Mutating a nanobody against an AAA family ATPase

The target is an AAA family ATPase from Actinomycetes: MLIWINGAFGSGKTTLTEELKRRLPDALVFDPEWIGFVLRGIVPVPTGNFQDLGLWRRQVISLAVGLVEEYPGRTVIAPMTLVNPRYSQEILGGLRRAGVPLHHVFLKVSAGELERRIAARVFHPGDPERDEAARRWCRERVPECVAAVASLPGDTLVMDGERPTRDLADEVVARVGRFG

The starting nanobody, numbered sequentially along its chain: QVQLVESGGGVVQPGRSLRLSCAASGSTSGIYEMGWYRQAPGKQRELVASILTDNGNTNYADSVKGRFTISRDNSKNTMYLQMNSLKPEDTAVYYCYAADAIYGRDFGGGAIIYWGQGTQVTVSS

The predicted pose of the binder on its target:
């Protein structure tokens, strides 16, 4: 099965993934950003967002399906912000059509809390100008990520991402353990 | 901060050539891609050409393929657009851009894009 951990930048996707991996030590962590980094080294991405590449979306589906098929009985955990409705439908729908048992988790965090978490974060140690540029980039995307909650698929597990990570992980394990 | 300054625009007759330059300055070490967009009056910006800073791989809009060549000076943070066989439909403001990646978890494919102020290219008789 595959668990997609979705949410805004700063919503706690990485922290929840680390806790889930600790509880499910045989789980495979698949970070779709790594496919994007590979593609950035091969083809230009003039929009600045590799999610806009159909190739990225196809390769994310292909690798996720391959992991589920080649490593049966292992849970795949994919932490990724995926808030564009068309891309979300393409990727998550593609996984379902391929027969992947899919759990879509969305970490809901208020705009104010996201802004506080972004402000406290260091992206580029030793380069304060680039670091502030990264924080500004994230802040500009907060409204889109918050607005995405209204259009989530009905089978999405929407959780309060401001709760302790252990409680979030308990809820995820309980949900996926019931369906296996 | 990254600053981009375009030059080389002008007014030319159809069939002639121009060479645009884009000089990058500031904190450029994270720049992985540079390129050109253009915007004609009343139209949206459209990609013209782009180049990867590491291996020189390029991309061109279909409308300019075979006529335009993007290149980069190895010793400078300067990018060029050689525009041959210019047509009236190439008339636009041309904008240089540079992309700086945001790396780390929780970033869903985004990059910081820097823009120049633009240089006018006009192709008319």
């Amino acid at each position: 099965m595959l668990i997609w951990i979705n949410g805004a930048f700063g919503s706690g996707k990485t922290t929840l993934t680390e806790e889930l991996k600790r509880r499910l030590p045989d789980a495979l962590v698949f970070d779709p950003e790594w496919i994007g980094f590979v593609l950035r080294g091969i083809v230009p991405v003039p929009t600045g967002n590799f999610q806009d590449l159909g190739l990225w979306r196809r390769q994310v589906i292909s690798l996720a399906v391959g992991l589920v098929e080649e490593y049966p009985g292992r849970t795949v955990i994919a932490p990724m912000t995926l808030v564009n409705p068309r891309y979300s439908q393409e990727i998550l729908g593609g996984l379902r059509r391929a027969g992947v048992p899919l759990h879509h988790v969305f970490l809901k965090v208020s705009a104010g809390e996201l802004e506080r978490r972004i402000a406290a974060r260091v992206f580029h140690p030793g380069d304060p100008e680039r670091d502030e540029a990264a924080r500004r980039w994230c802040r500009e995307r907060v409204p889109e990520c918050v607005a995405a909650v209204a259009s989530l698929p009905g089978d999405t597990l929407v959780m309060d991402g401001e709760r302790p990570t252990r409680d979030l992980a308990d809820e995820v394990v309980a949900r996926v353990g019931r369906f296996g | 901060q990254v600053q981009l300054v375009e030059s080389g625009g002008g007014v030319v007759q159809p069939g002639r050539s121009l060479r645009l330059s884009c000089a990058a300055s500031g904190s450029t070490s994270g720049i992985y891609e540079m390129g050109w967009y253009r915007q004609a009056p009343g139209k949206q910006r459209e990609l013209v050409a782009s180049i990867l800073t590491d291996n020189g791989n390029t991309n061109y809009a279909d409308s300019v393929k075979g006529r335009f060549t993007i290149s980069r000076d190895n010793s400078k943070n300067t990018m060029y657009l050689q525009m041959n066989s210019l047509k009236p439909e190439d008339t636009a403001v041309y904008y240089c851009y540079a992309a700086d990646a945001i790396y780390g978890r929780d970033f869903g494919g985004g990059a910081i894009i820097y823009w120049g102020q633009g240089t006018q290219v006009t192709v008319s008789s």

Nothing here is measured in a lab: every structure and every verdict on a mutation is a computer prediction.

The first step, Ala99Gln in the binder's CDR3, is expected to help. Alanine makes no steady contact, whereas glutamine hydrogen-bonds to the backbone of target Val45 and Pro46. A loop's exposed backbone offers polar partners even when its side chains are nonpolar, and the longer amide probably profits from reaching them. This design becomes the reference, against which further mutations are made and judged.

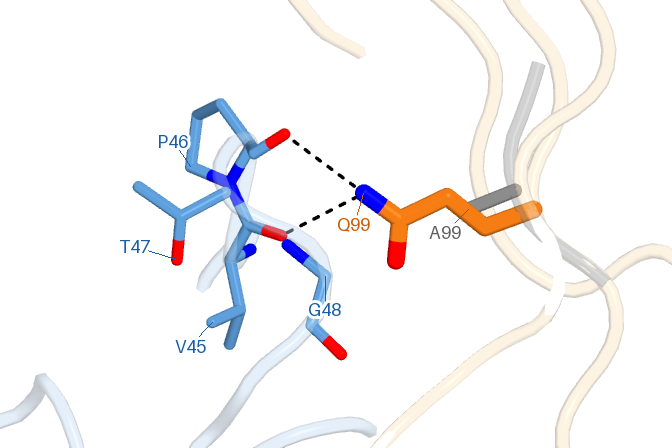
Ala99Gln beside target Val45 and Pro46, with the old side chain gray, the new one orange and target residues blue. Throughout, dashed lines are the polar contacts of just the one model drawn; a bond that most other predictions lack is treated as absent in the text.

Next come Glu33Met in CDR1 and Gly110Trp in CDR3, together predicted to weaken binding. Methionine still packs against target Pro44 and Val45 but cannot make glutamate's hydrogen bond to the Val45 backbone. Tryptophan trades glycine's backbone bond to target Arg40 for packing against Gly48, Asn49 and Trp137. Binder Tyr37 and Tyr97 also lose their packing with target Pro46. Either mutation could be responsible, and neither is kept.

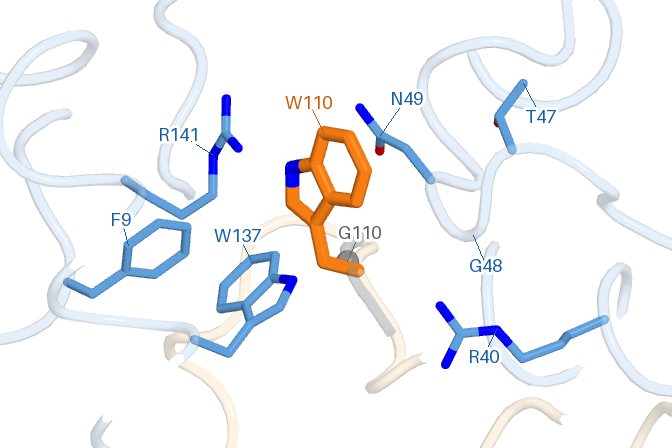
Gly110Trp with target Arg40, Gly48, Asn49 and Trp137.

With Gln99Trp, the nanobody is predicted to bind far more weakly. Tryptophan keeps the bond to target Pro46 and packs along Pro46 to Gly48, but gives up the bond to Val45. Binder Gly109 and Ala111 lose their backbone hydrogen bonds with target Phe50 and Gly48, suggesting that the large ring pushes CDR3 out of position. Gln99 stays.

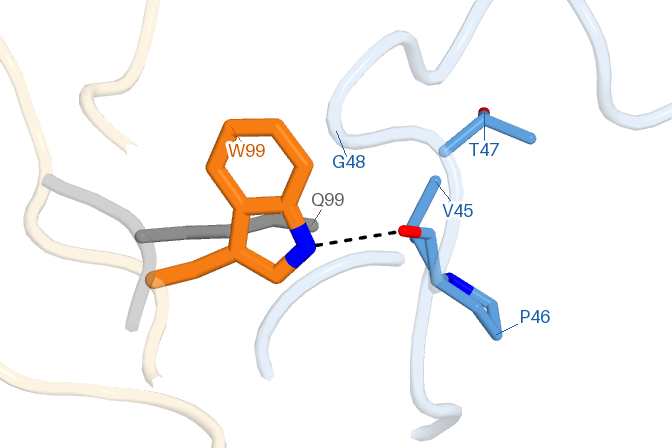
Gln99Trp beside target Val45 to Gly48.

Pairing Glu33Val with Thr58Met in CDR2 is expected to hurt. Valine touches only target Pro44, losing both packing and hydrogen bonding with Val45, and the binder's hold on Pro46 loosens. Thr58 only grazes target Pro44, and methionine finds no steady partner. The contact losses center on position 33, though this pair alone cannot assign blame. The reference stands.

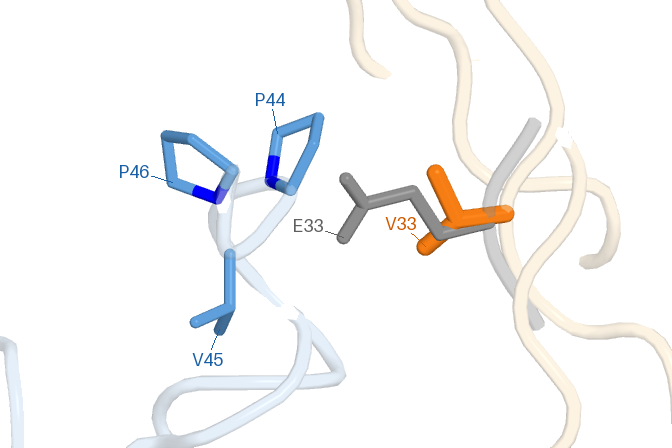
Glu33Val beside target Pro44, Val45 and Pro46.

Leu52Ile in CDR2 with Asp106Lys in CDR3 gives much weaker predicted binding, and both are dropped. The variant has no reliable pose, so only the old contacts can guide us. Leu52 lies against target Gly41 to Pro44, a fit that isoleucine's different branching might disturb. Asp106 forms salt bridges with target Lys13 and Arg121, so lysine would bring positive charge to an already positive site. Repulsion is plausible, but the two effects are not separated.

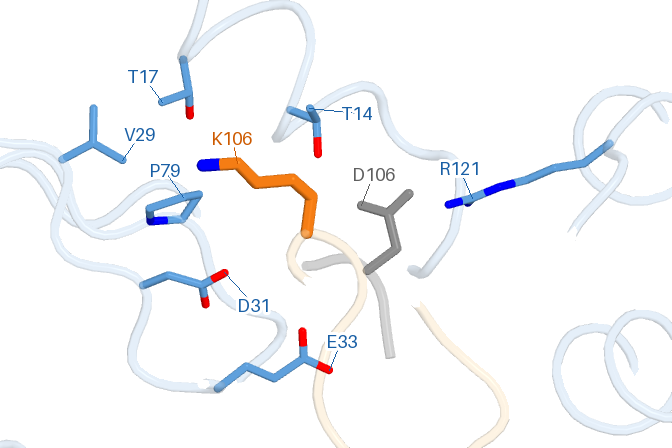
Asp106Lys, with the variant laid onto the earlier design's pose, near target Thr14, Asp31, Glu33 and Arg121.

Gly108Leu, in CDR3, is expected to hurt badly. Glycine's backbone hydrogen-bonds to target Gln51; leucine instead packs against Phe9. Binder Tyr32 and Gly109 lose their bonds to target Arg40, and binder Gln1 loses its bond to Glu129. Glycine fits tight spaces and adopts backbone angles that other residues resist, and this turn likely depends on one or both properties. It is retained.

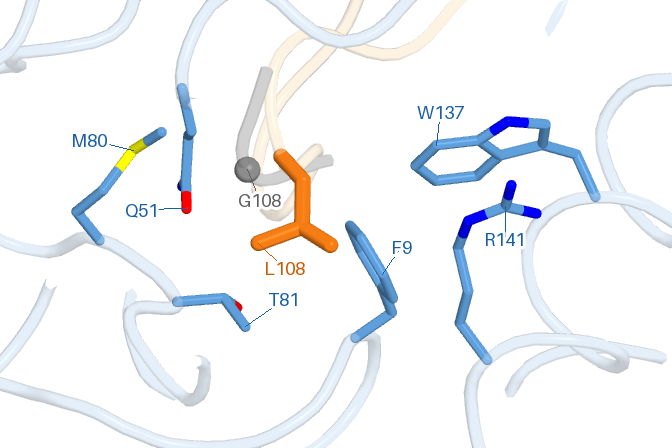
Gly108Leu among target Phe9, Gln51 and Trp137.

Glu33Met on its own is predicted to bind more weakly than the reference. Again the packing with target Pro44 and Val45 survives, while the Val45 hydrogen bond goes and binder Tyr37 and Tyr97 come away from Pro46. This mutation is thus costly even without Gly110Trp, which suggests that similar length cannot replace a polar tip. Glutamate stays.

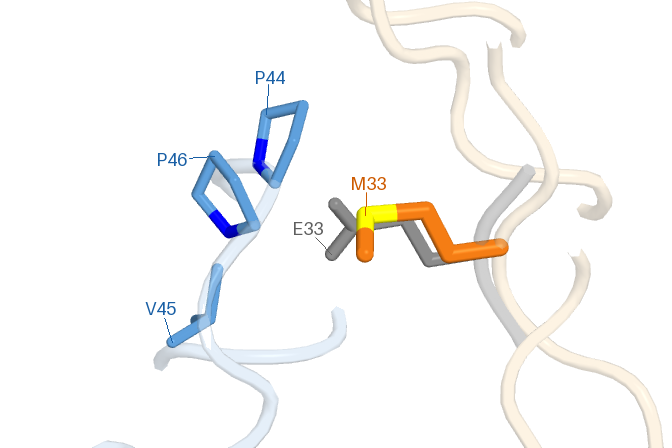
Glu33Met beside target Pro44, Val45 and Pro46.

Gly30Ala, in CDR1, leaves predicted binding essentially unchanged. Both residues only brush target Arg130. Binder Asp100 gains some packing with that arginine, to no evident benefit, and the mutation is not adopted.

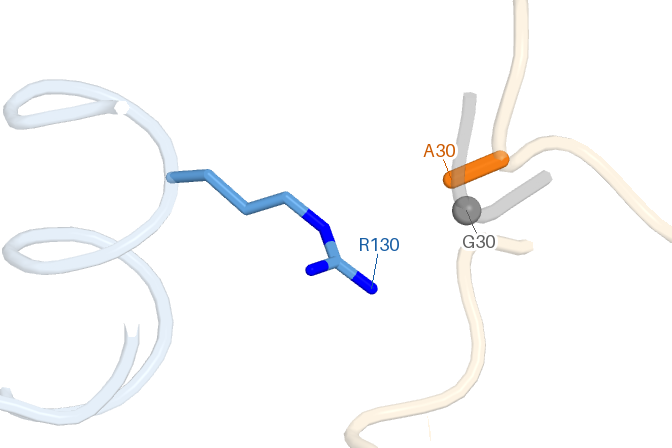
Gly30Ala near target Arg130.

For Gly30Pro, the prediction is also about level with the reference. Proline, too, scarcely reaches target Arg130. Binder Tyr32 and Gly110 lose contact with target Arg40 while Gln99 gains a hydrogen bond to it, changes that may offset each other. The reference is unchanged.

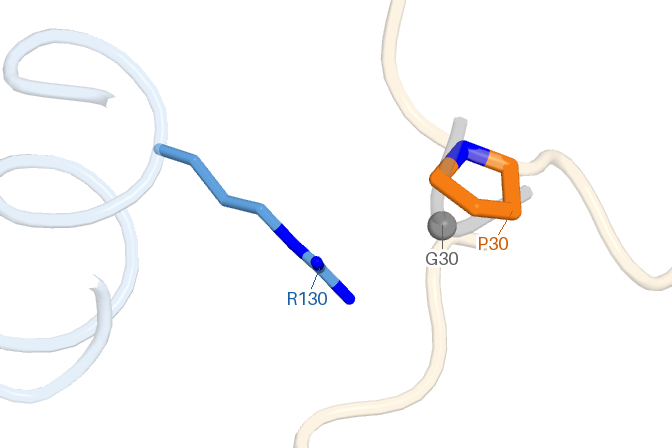
Gly30Pro near target Arg130.

Gly30Ser is expected to make no real difference and is set aside. The hydroxyl finds no bonding partner, and contact with target Arg130 stays marginal. Position 30 appears tolerant because it sits at the rim of the interface.

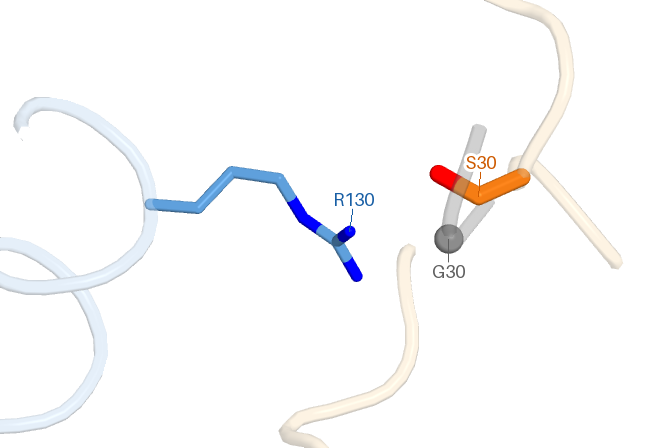
Gly30Ser near target Arg130.

Ser50Thr, in CDR2, is expected to hurt, so serine remains. Both side chains pack against target Pro44, and the contacts do not explain the loss. There may simply be little room for another methyl group.

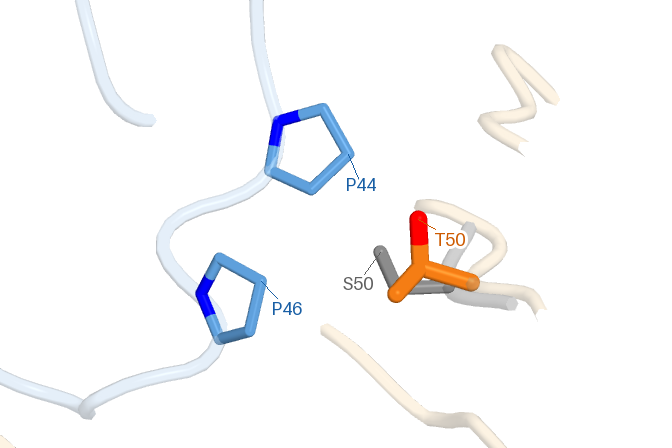
Ser50Thr beside target Pro44 and Pro46.

Taken alone, Glu33Val weakens predicted binding and is rejected. Valine keeps target Pro44 but loses Val45, and binder Tyr37 and Tyr97 again release Pro46. Methionine and valine differ in shape, yet both lack the hydrogen bond to Val45, so that bond probably helps seat the target loop against the tyrosines.

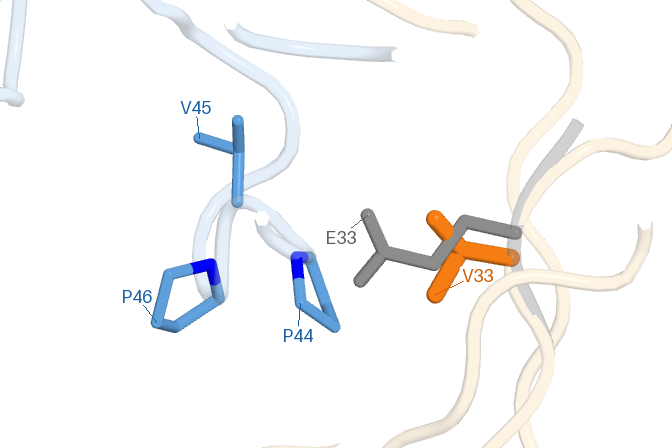
Glu33Val as a single mutation, with target Pro44 to Pro46.

A design carrying Asp100Trp and Gly108Val, both in CDR3, is predicted to bind far more weakly. Tryptophan replaces a salt bridge to target Arg130 with packing against Arg130 and Ala133. Valine, like leucine before it, touches target Phe9 in place of the Gln51 bond, and binder Gly109 and Ala111 lose their backbone pairing with Phe50 and Gly48. This fits a need for glycine at 108, although the lost charge may also matter. Neither is carried forward.

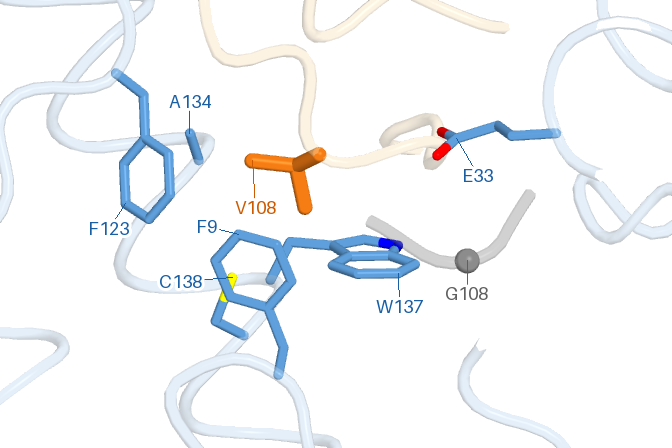
Gly108Val, with the old binder laid onto the new pose, among target Phe9, Phe123 and Trp137.

A large loss in predicted binding follows Ser50Tyr, which is discarded. Serine fits against target Pro44, but with tyrosine no dependable pose emerges. Since even threonine is unfavorable here, crowding is the likely cause.

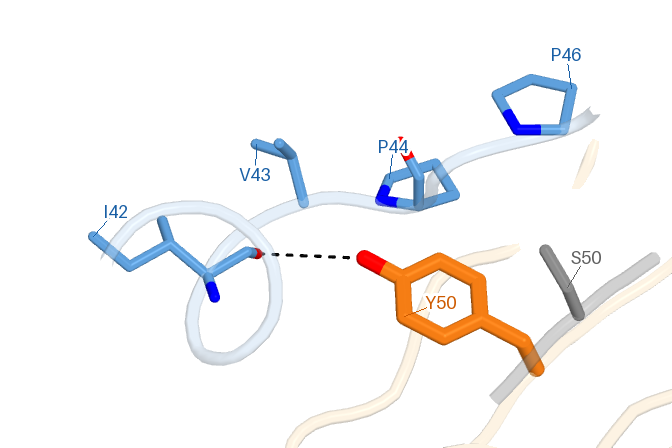
Ser50Tyr near target Ile42, Val43, Pro44 and Pro46.

With Tyr32Asp in CDR1, the nanobody is predicted to bind more tightly. Tyrosine packs against and hydrogen-bonds to target Arg40; aspartate forms a salt bridge with it. Binder Gln99 and Ala101 also gain contacts with Arg40, although Phe107, Gly108 and Gly109 each lose a contact. The gain may come from the matching charge, or from a smaller side chain letting neighbors approach. This is the new reference.

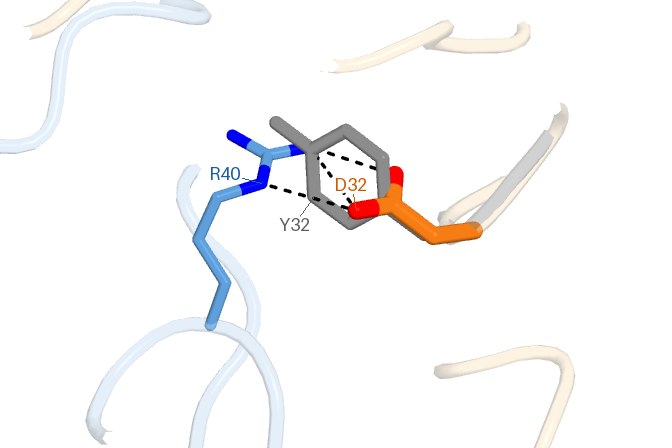
Tyr32Asp beside target Arg40.

Thr28Ile in CDR1 and Ile102Phe in CDR3 are together expected to help, and both are kept. Position 28 makes no steady contact before or after. Ile102 packs against target Trp137, while phenylalanine covers both Trp137 and Ala134, a nonpolar helical surface suited to an aromatic ring. Binder Tyr103 now packs against target Arg40, and Gly108 regains its Gln51 bond, but the salt bridges from binder Asp32 to Arg40 and from binder Arg105 to Asp31 disappear. Phe102 is the more obvious contributor, though neither mutation is tested alone.

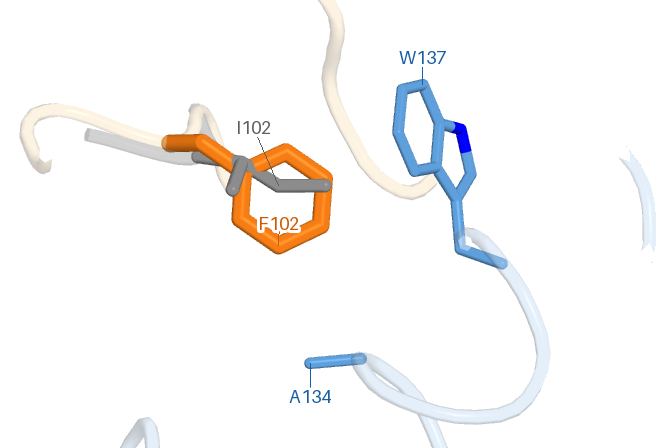
Ile102Phe beside target Ala134 and Trp137.

The best design carries Thr28Ile, Tyr32Asp, Ala99Gln and Ile102Phe. It is predicted to bind far more tightly than the starting nanobody, with moderate confidence in the modelled interface.

Its sequence: QVQLVESGGGVVQPGRSLRLSCAASGSISGIDEMGWYRQAPGKQRELVASILTDNGNTNYADSVKGRFTISRDNSKNTMYLQMNSLKPEDTAVYYCYAQDAFYGRDFGGGAIIYWGQGTQVTVSS

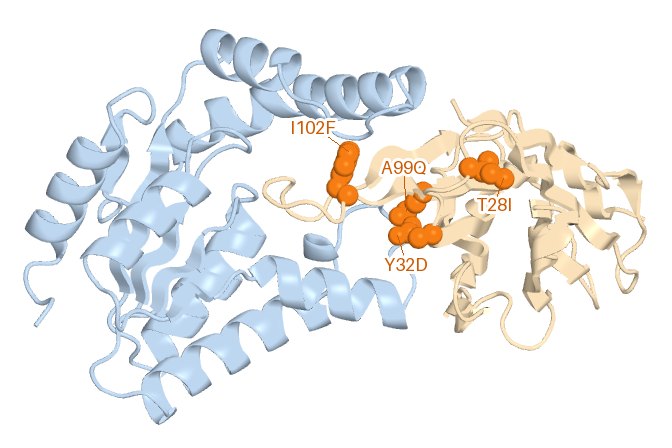
The final complex, with the target pale blue, the binder pale orange and side chains that differ from the start as orange spheres.

The predictions favor a binder that holds the target's Pro44 to Pro46 loop with both hydrogen bonds and close packing. Binder Glu33 and Gln99 supply polar tips for its backbone, Tyr37 and Tyr97 lie against Pro46, and a small Ser50 sits beside Leu52 at Pro44. On the helix bearing target Trp137, the favored design places nonpolar side chains: Phe102, Phe107 and Ile112. It keeps acidic Asp100 and Asp106 opposite target Arg130 and Lys13, though neither is tested alone. Aspartate is preferred to tyrosine at binder position 32, even if its salt bridge does not persist.

The glycines at binder positions 108 to 110 bind through their backbone and are best preserved, with the clearest evidence at 108, while position 30 accepts several small residues. The predictions argue against nonpolar replacements for Glu33, tryptophan at 99, larger side chains at 50 or 108, and probably a positive charge at 106.